# Design review: an antibody Fv against SdhE

The binder covers an arginine-rich patch of SdhE, an FAD assembly factor from Pseudomonadota. The patch takes in a helix, the loop that follows it, the start of the next helix and a separate stretch later in the chain.

Target: MTEIQFKRARWRSRRGMRELDVLLNRFIDTHYKDLSAVTRNAFDALLKESDIDLYAWLTGRTAPSNAEFRLLVALIRGCSN

Starting Fv: VH: QVQLTESGPGLVAPSQSLSITCTVSGFSLANYDIHWVRQPPGKGLEWLVVIRYDGGQFYNSALKSRLSISKDNSKSQVFLKMNSLQTDDTAMYYCARAVLMDYWGQGTTLTVSS VL: DIELTQSPATLSVTPGDSVSLSCRASQSVDDDLHWYQQKSHESPRLLIKYEDVRESGIPSRFSGSGSGTDFTLSINSVETEDFGMYFCQQSDTRLNTFGGGTKLEIK

A model of the two together, with the target as the first chain:
Amino acid sequence: MTEIQFKRARWRSRRGMRELDVLLNRFIDTHYKDLSAVTRNAFDALLKESDIDLYAWLTGRTAPSNAEFRLLVALIRGCSN
Amino acid sequence: QVQLTESGPGLVAPSQSLSITCTVSGFSLANYDIHWVRQPPGKGLEWLVVIRYDGGQFYNSALKSRLSISKDNSKSQVFLKMNSLQTDDTAMYYCARAVLMDYWGQGTTLTVSS
Amino acid sequence: DIELTQSPATLSVTPGDSVSLSCRASQSVDDDLHWYQQKSHESPRLLIKYEDVRESGIPSRFSGSGSGTDFTLSINSVETEDFGMYFCQQSDTRLNTFGGGTKLEIK
């Protein structure tokens, strides 16, 4: 994992929406560096999704159809402990 | 349904102060950043200021001495104040939300003229 | 501060033409470069985010490319509804910059 990849993911996790900023920034600051390369690349792709979809997924209102995103959403939601 | 609506005085004399309001619905100002952007007639967009959901404020450095922003979350209103108006402050003024500015108001025209 | 320079200032084209609009940043913005469309008498609309990701509802004839300092918005087979202004933007929670815009007009 490169420092460039981490900085980019952290930057893109800043959405200007309080609840998303809290969930995404906590996860990235505590877990991103420990993810596998495959999971980090999937997380980077997740960050390109809309704020509406991310909010609905991360609060449990809906689930993404993409299987890799479903696993990521579960990981991010579990980080709230 | 997400909406942002700007309102202001329309016409103001030079050297006076402006106050413009952005009224929002369909979301809480406690949860979203709000930006102000202006567009002079026939020209491009100029970013002015952001007020963050937590109250943090960041200004366009060229205009900072004349601008202030505040909000009232309970009224769903954001307030932009600009002092020492000149004719080149004539523009359409927009508010928009979030980092990617996914929703914009319709804009309100300010004309600075004697 | 980051400056964004758009070129050309105006493109005059016939519907069906394919066009490219350029945005150059004064320093690297990575792929945190976004494109907005503004039709006459309307508010700007987010078109492309993160250099090459279309916003929901944007037709596939719009595409973005580039990285670092040089970015391009491409419109394949311009339609009459596409005429208007196009702006690039770099985004930040604390600082934002728009380019000067490119006007796409009917020839």
């Amino acid at each position: 994992m490169t420092e460039i990849q981490f900085k980019r993911a952290r930057w893109r996790s800043r959405r200007g929406m309080r609840e998303l900023d809290v969930l995404l920034n906590r996860f990235i600051d505590t877990h991103y560096k420990d993810l596998s390369a495959v999971t980090r690349n999937a997380f980077d792709a997740l960050l390109k999704e809309s704020d509406i979809d991310l909010y609905a997924w991360l609060t449990g209102r809906t689930a993404p159809s993409n299987a890799e995103f479903r696993l990521l959403v579960a990981l991010i939601r579990g980080c709230s402990n | 349904q997400v909406q942002l609506t700007e309102s202001g005085p329309g016409l103001v004399a030079p050297s006076q102060s402006l106050s413009i309001t952005c009224t929002v619905s369909g979301f809480s100002l406690a949860n979203y950043d709000i930006h102000w952007v202006r567009q002079p007639p026939g020209k491009g967009l100029e970013w002015l200021v952001v007020i963050r959901y937590d109250g943090g404020q960041f200004y366009n450095s060229a205009l900072k001495s004349r601008l202030s922003i505040s909000k009232d979350n309970s009224k769903s209103q954001v307030f932009l104040k600009m002092n020492s108006l000149q004719t080149d402050d004539t523009a359409m003024y927009y508010c928009a939300r979030a980092v990617l500015m996914d929703y914009w108001g319709q804009g309100t025209t300010l004309t600075v003229s004697s | 501060d980051i400056e964004l320079t758009q070129s050309p200032a105006t493109l005059s084209v016939t519907p069906g033409d394919s066009v490219s609009l350029s945005c150059r940043a004064s320093q690297s913005v990575d792929d945190d470069l976004h494109w907005y469309q503004q039709k006459s008498h309307e508010s700007p609309r987010l078109l492309i985010k993160y250099e090459d990701v279309r916003e929901s509802g944007i037709p596939s004839r719009f595409s973005g490319s580039g990285s670092g300092t040089d970015f391009t918005l491409s419109i394949n087979s311009v339609e009459t509804e596409d005429f208007g202004m196009y702006f690039c933007q770099q985004s930040d929670t604390r600082l934002n910059t728009f380019g000067g815009g490119t006007k796409l007009e009917i020839k």

All structures and binding outcomes here are computational estimates, and none has been measured. Numbering is sequential along each chain, without an antibody numbering scheme. Binder residues are labelled heavy or light; the others belong to the target.

At the start, the heavy chain covers target R15 to R18 and D21, while the light chain faces R8, W11, R12, R14 and K48. Each mutant is compared with its parent, the best design up to that point.

## 1. Heavy N31→D + light S91→D

Heavy N31, in CDR-H1, hydrogen-bonds to target R18, including backbone to backbone. Light S91, in CDR-L3, has no steady contact. Once both become aspartate, the predicted interaction strengthens, and this mutant becomes the parent.

Heavy D31 keeps the backbone bond and forms a salt bridge with R18. Light D91 gains a backbone hydrogen bond to W11, while light D92 loses its packing there. An acid plausibly suits R18 better than an amide, though either mutation could account for the gain.

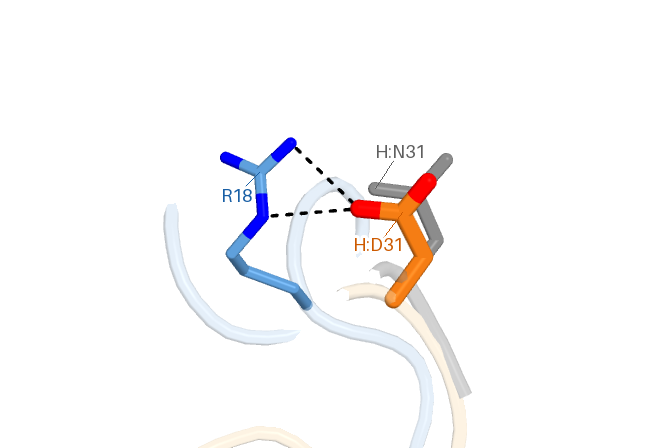
Heavy N31→D beside target R18, with the old side chain in gray, the new one in orange and the target in blue. Dashes in these pictures mark polar contacts in a single prediction; a bond that most other predictions lack is treated as absent in the text.

## 2. Heavy R52→Y + light Y50→Q

Heavy R52, in CDR-H2, forms a salt bridge with target D21, and light Y50, in CDR-L2, lies against R12 and K48. If tested, this pair should come out behind the parent, so it is dropped.

Heavy Y52 rests on R14 instead, and heavy D33 gains a salt bridge to that arginine. Light Q50 keeps only the K48 contact. Losing the D21 bridge or the broad ring beside R12 may explain the decline.

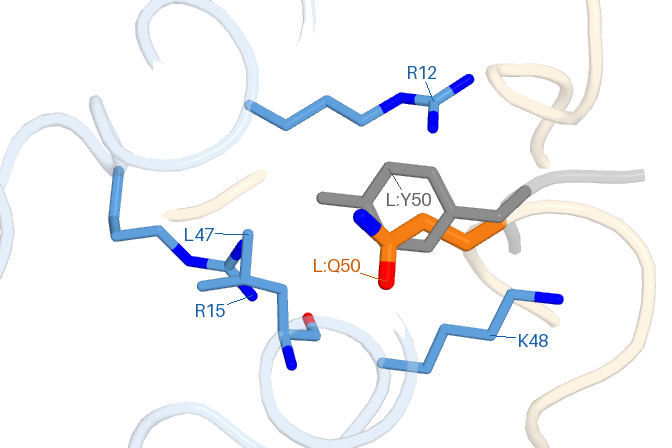
Light Y50→Q with target R12, R15, L47 and K48.

## 3. Heavy D33→E + light Y50→Q

Heavy D33, in CDR-H1, sits against target G16 and shares a backbone hydrogen bond with it. Light Y50 spans R12 and K48. The mutant's predicted affinity comes out far behind, and the parent stays.

Heavy E33 keeps G16 and adds a salt bridge to R14, while light Q50 hydrogen-bonds to the L47 backbone. However, heavy V99, in CDR-H3, loses its backbone bond to R15. Mutant 2 shares the glutamine and suffers less, suggesting that the longer acid disturbs the fit along this loop.

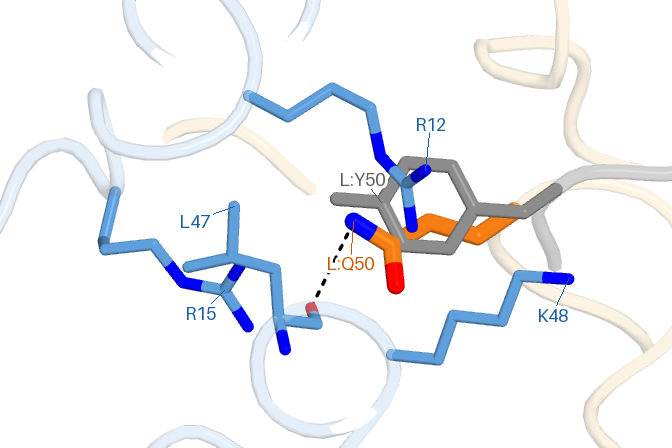
Light Y50→Q near target R12, R15, L47 and K48.

## 4. Heavy Y32→H + light D32→E

Heavy Y32 rests against target M17, and light D32, in CDR-L1, forms a salt bridge with R12. Once these mutations are introduced, the modelled interaction weakens sharply, and neither is kept.

The Fv cannot be placed reliably, so there are no new contacts to interpret. Histidine may cover methionine less well, or glutamate may be too long for its site.

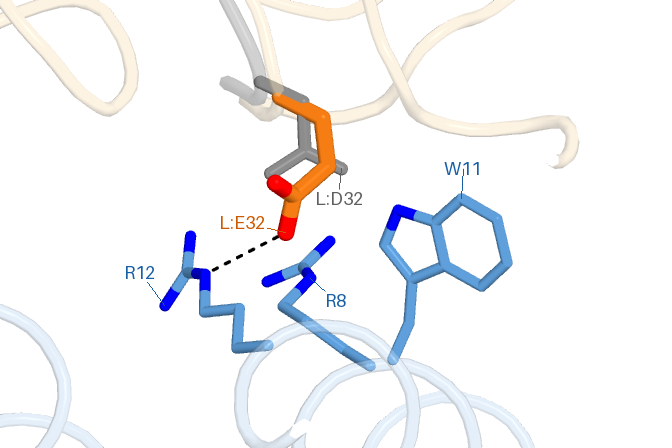
Light D32→E with target R8, W11 and R12.

## 5. Heavy D33→K + light Y50→R

Positive charges replace heavy D33, which contacts target G16, and light Y50, which contacts R12 and K48. In a test, this mutant should fall far behind the parent, and it is discarded.

No dependable binding arrangement emerges. Repulsion from an already basic surface is a reasonable guess, although mutant 3 also fares badly at these positions without adding positive charge.

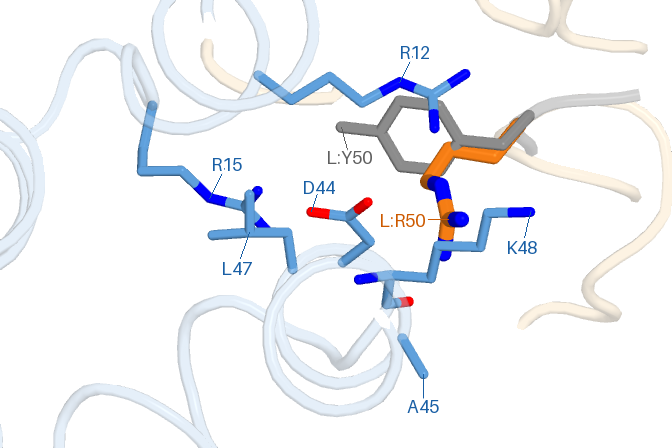
Light Y50→R, laid onto the parent's pose, with target R12, R15, D44, A45, L47 and K48.

## 6. Heavy D31→N + light D32→Y

Both acids form salt bridges, heavy D31 with target R18 and light D32 with R12. Set against the parent, predicted affinity is much lower, and the acids stay.

Heavy N31 returns to hydrogen bonding with R18, and light Y32 leans on R12. Both bridges disappear, as does the backbone bond from heavy V99 to R15. The weaker R18 pairing and the bulk of tyrosine may both contribute.

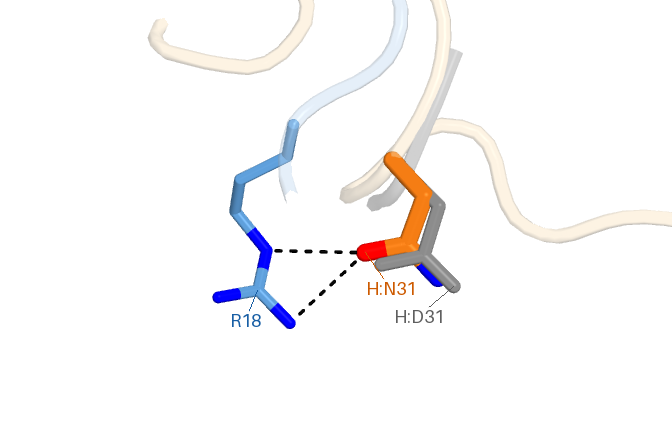
Heavy D31→N beside target R18.

## 7. Heavy D31→T + light V53→Q

Heavy D31 pairs with target R18, while light V53, in CDR-L2, touches K48. With both replaced, the computed interaction weakens, and the parent is retained.

Heavy T31 keeps the backbone bond and touches M17, but cannot form the salt bridge. Light Q53 still meets K48. Together with mutants 1 and 6, this suggests that charge matters at heavy 31.

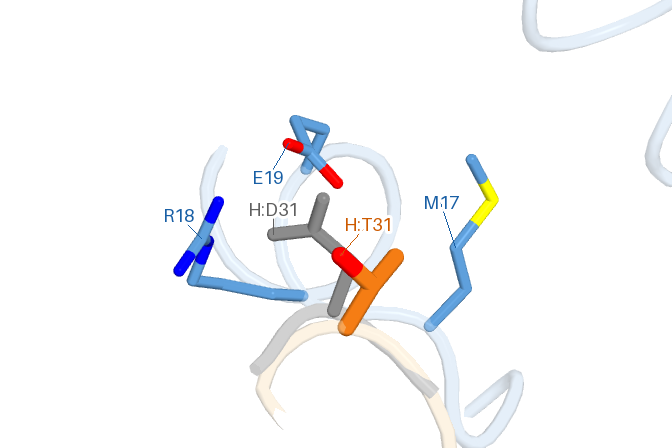
Heavy D31→T with target M17, R18 and E19.

## 8. Light D92→Q + light R94→K

Both CDR-L3 residues only graze target W11. If tested, the mutant should come out about level with the parent, and it is not carried forward.

Light Q92 makes a backbone hydrogen bond to W11, light K94 settles against that residue, and light D30 gains a salt bridge to R8. These additions bring no clear predicted benefit, so this edge of the interface may be permissive.

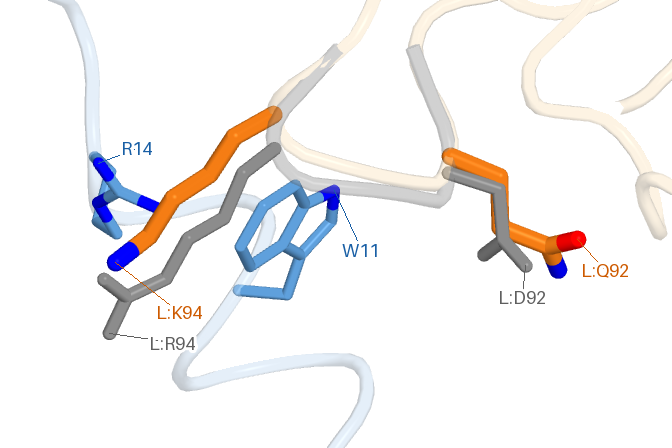
Light R94→K and light D92→Q with target W11 and R14.

## 9. Heavy D33→P + light D92→S

Heavy D33 bonds to target G16 through its backbone, and light D92 brushes W11. Predicted affinity comes out far behind the parent's, and the pair is dropped.

The modelled placement is unreliable. Proline is the likelier culprit: it lacks an amide hydrogen and constrains the backbone just where the binder meets G16.

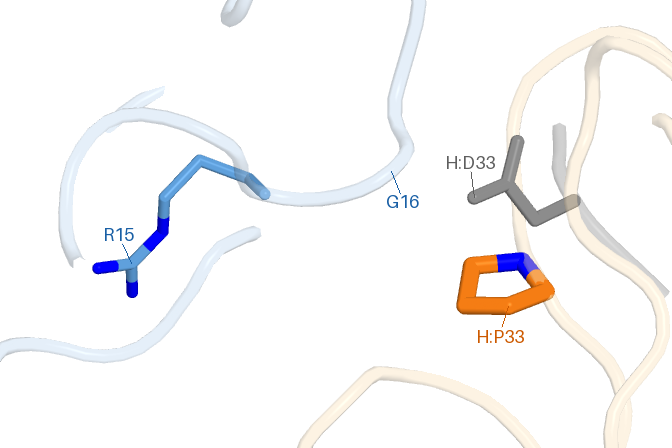
Heavy D33→P with target R15 and G16.

## 10. Heavy Y53→W + light D92→S

Heavy Y53, in CDR-H2, covers target G16, M17, R18 and D21 and hydrogen-bonds to D21. Light D92 has only marginal contact with W11. Once both mutations are in, the predicted interaction strengthens, making this the new parent.

Heavy W53 keeps the D21 hydrogen bond and shifts its coverage from G16 toward V22. Light S92 remains peripheral, while light R94 closes against W11. The larger ring probably helps by offering more surface while still donating a hydrogen bond, though its effect is not isolated.

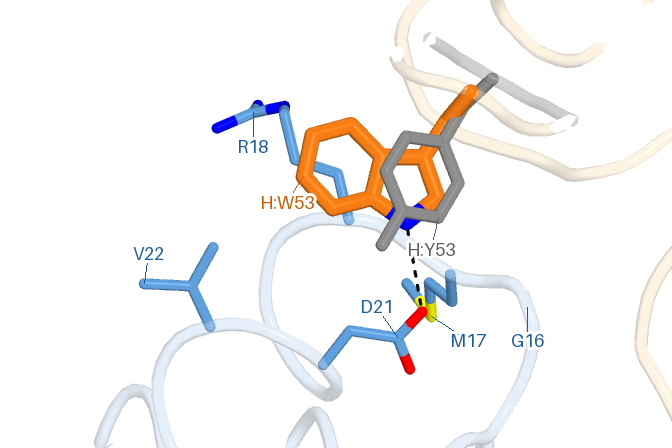
Heavy Y53→W with target G16, M17, R18, D21 and V22.

## 11. Light Y50→E + light T93→I

In this parent, light Y50 lies against target K48, and light T93 skims W11 and R14. A test should place this mutant behind the parent, so it is set aside.

Light E50 touches K48 without forming a salt bridge, and light I93 hardly reaches W11. Heavy V99 gains contact with D51 but loses its backbone bond to R15. Opposite charge alone seems a poor substitute for the tyrosine ring.

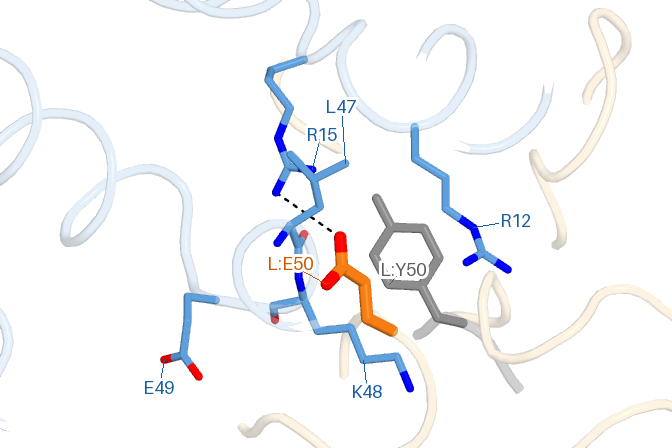
Light Y50→E with target R12, R15, L47, K48 and E49.

## 12. Heavy W53→I + light D52→T

Heavy W53 covers target M17, R18, D21 and V22 and hydrogen-bonds to D21. Light D52, in CDR-L2, just reaches K48. Computed affinity falls far behind, and the parent stands.

Heavy I53 touches G16, M17 and R18 but leaves D21 and V22, and heavy R52 loses its D21 bridge. Light T52 has no steady contact. Isoleucine probably lacks the reach and the hydrogen-bond donor this site favors.

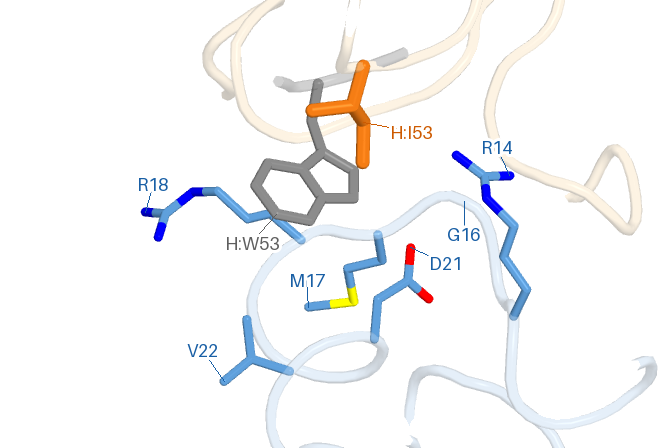
Heavy W53→I with target R14, G16, M17, R18, D21 and V22.

## 13. Heavy W53→M + light Y50→D

This pair removes the heavy-chain ring over target M17, R18, D21 and V22 and the light-chain ring against K48. Once both are gone, the predicted interaction weakens greatly, and the mutant is dropped.

No trustworthy complex results. Methionine cannot donate a side-chain hydrogen bond to D21, and aspartate offers little packing surface, so either loss could be responsible.

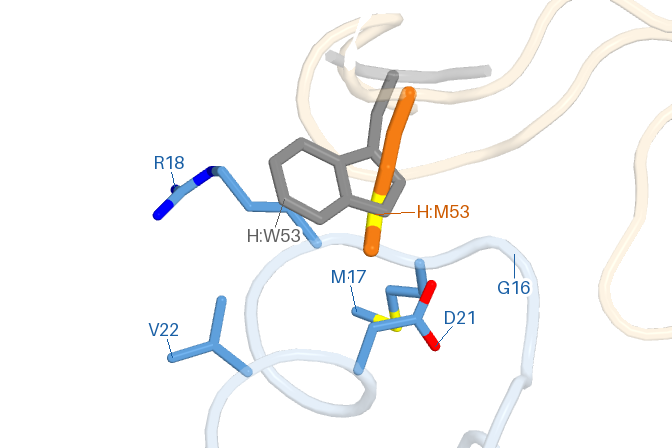
Heavy W53→M, laid onto the parent's pose, with target G16, M17, R18, D21 and V22.

## 14. Heavy W53→Y + heavy A98→G

Heavy W53, which spans target M17, R18, D21 and V22, reverts to tyrosine. Heavy A98, in CDR-H3, lightly contacts R15 and G16. If tested, this mutant should trail the parent, so neither mutation is kept.

Heavy Y53 preserves the D21 hydrogen bond but trades V22 for G16, and heavy G98 only brushes R15. This fits a preference for tryptophan, although glycine may also loosen the loop.

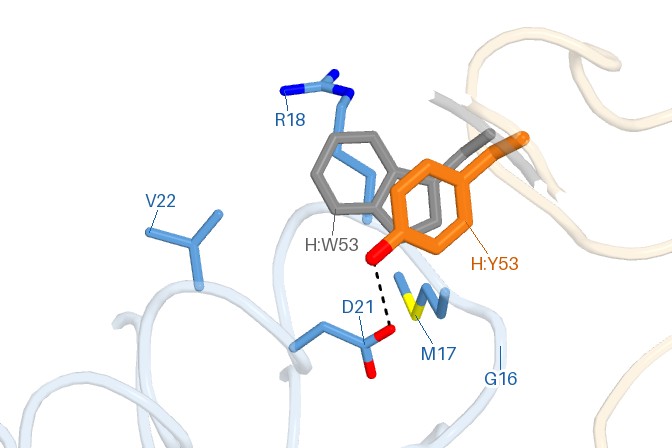
Heavy W53→Y with target G16, M17, R18, D21 and V22.

## 15. Light D32→N + light R94→N

Light D32 forms a salt bridge with target R12, and light R94 rests on W11. The mutant's predicted affinity comes out ahead, and it becomes the parent.

Light N32 only grazes W11 and R12, while light N94 keeps the W11 contact. Heavy D33 gains a salt bridge to R14, and heavy R52 exchanges its D21 bridge for contact with R14. Removing an arginine near this basic surface may help. Unlike glutamate and tyrosine, asparagine also preserves the size of light 32, which may matter more than its charge.

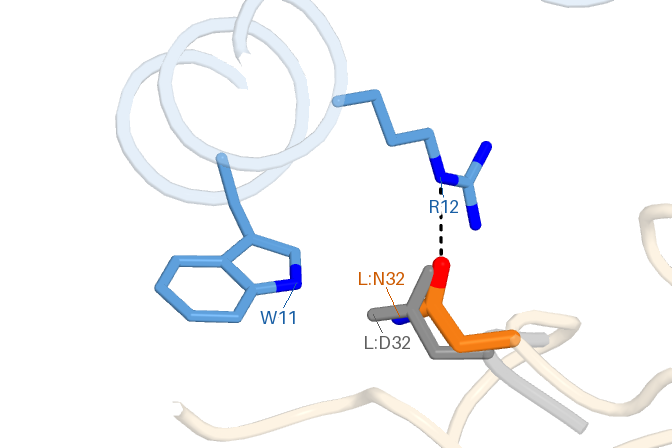
Light D32→N with target W11 and R12.

## 16. Light D31→E + light V53→A

Light D31, in CDR-L1, forms salt bridges with target R12 and K48, and light V53 touches K48. Once these mutations are introduced, the modelled interaction strengthens, and both are kept.

Light E31 has only glancing contact with R8 and R12, while light A53 still meets K48. Light D30 gains a backbone hydrogen bond to R12, and light Y50 loses a hydrogen bond to R15. These contacts do not readily explain the gain.

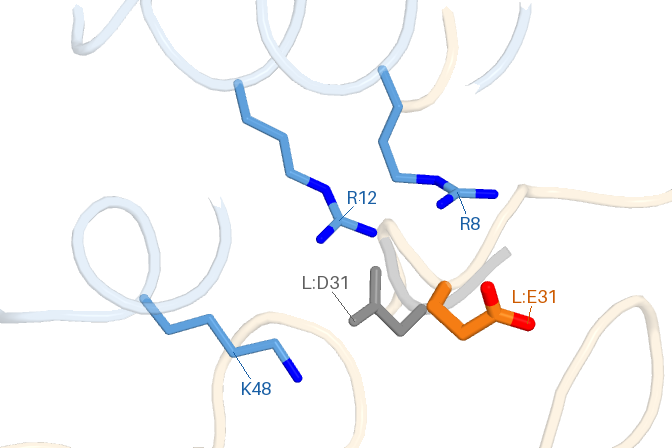
Light D31→E with target R8, R12 and K48.

## The resulting design

Mutant 16 is the best overall, with a confidently modelled interface and predicted binding far stronger than at the start. It carries heavy N31→D + Y53→W and light D31→E + D32→N + V53→A + S91→D + D92→S + R94→N.

Final Fv: VH: QVQLTESGPGLVAPSQSLSITCTVSGFSLADYDIHWVRQPPGKGLEWLVVIRWDGGQFYNSALKSRLSISKDNSKSQVFLKMNSLQTDDTAMYYCARAVLMDYWGQGTTLTVSS VL: DIELTQSPATLSVTPGDSVSLSCRASQSVDENLHWYQQKSHESPRLLIKYEDARESGIPSRFSGSGSGTDFTLSINSVETEDFGMYFCQQDSTNLNTFGGGTKLEIK

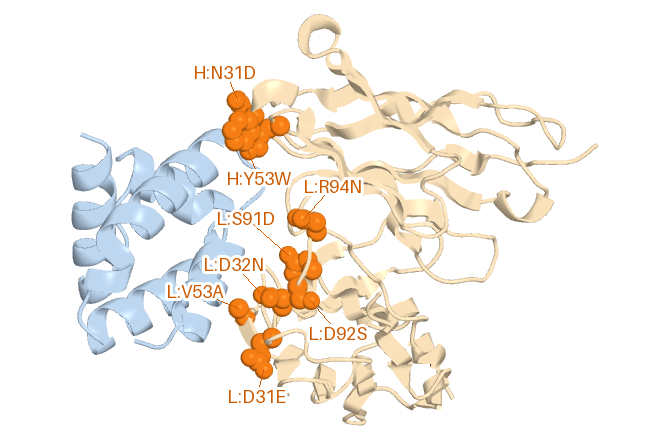
The final complex, with the target in pale blue, the binder in pale orange and side chains that differ from the start as orange spheres.

## What SdhE asks of a binder

Because mutations come in pairs, these preferences are inferences. The predictions favor a heavy chain fitted closely to target R14 through D21. Heavy D31 pairs with R18, heavy Y32 covers M17, and heavy D33 meets G16 and R14. Heavy 53 does best as tryptophan, combining broad packing with a hydrogen bond to D21. The backbone bond from heavy V99 to R15 looks worth protecting, since every mutant seen to lose it falls behind.

On the light chain, the predictions favor Y50 against target R12 and K48 and a compact polar residue at light 32. In the final model, light D30 and light D52 pair with R8 and K48, and light D91 hydrogen-bonds to W11. Light 92 and 94 accept neutral polar residues, and light 53 can be small.

The predictions argue against replacing heavy D33 or light Y50, using a nonaromatic residue at heavy 53, enlarging light 32, or adding positive charge opposite this basic patch. Extra salt bridges are no guarantee, because a mutant can gain one and fall behind, or lose one and come out ahead.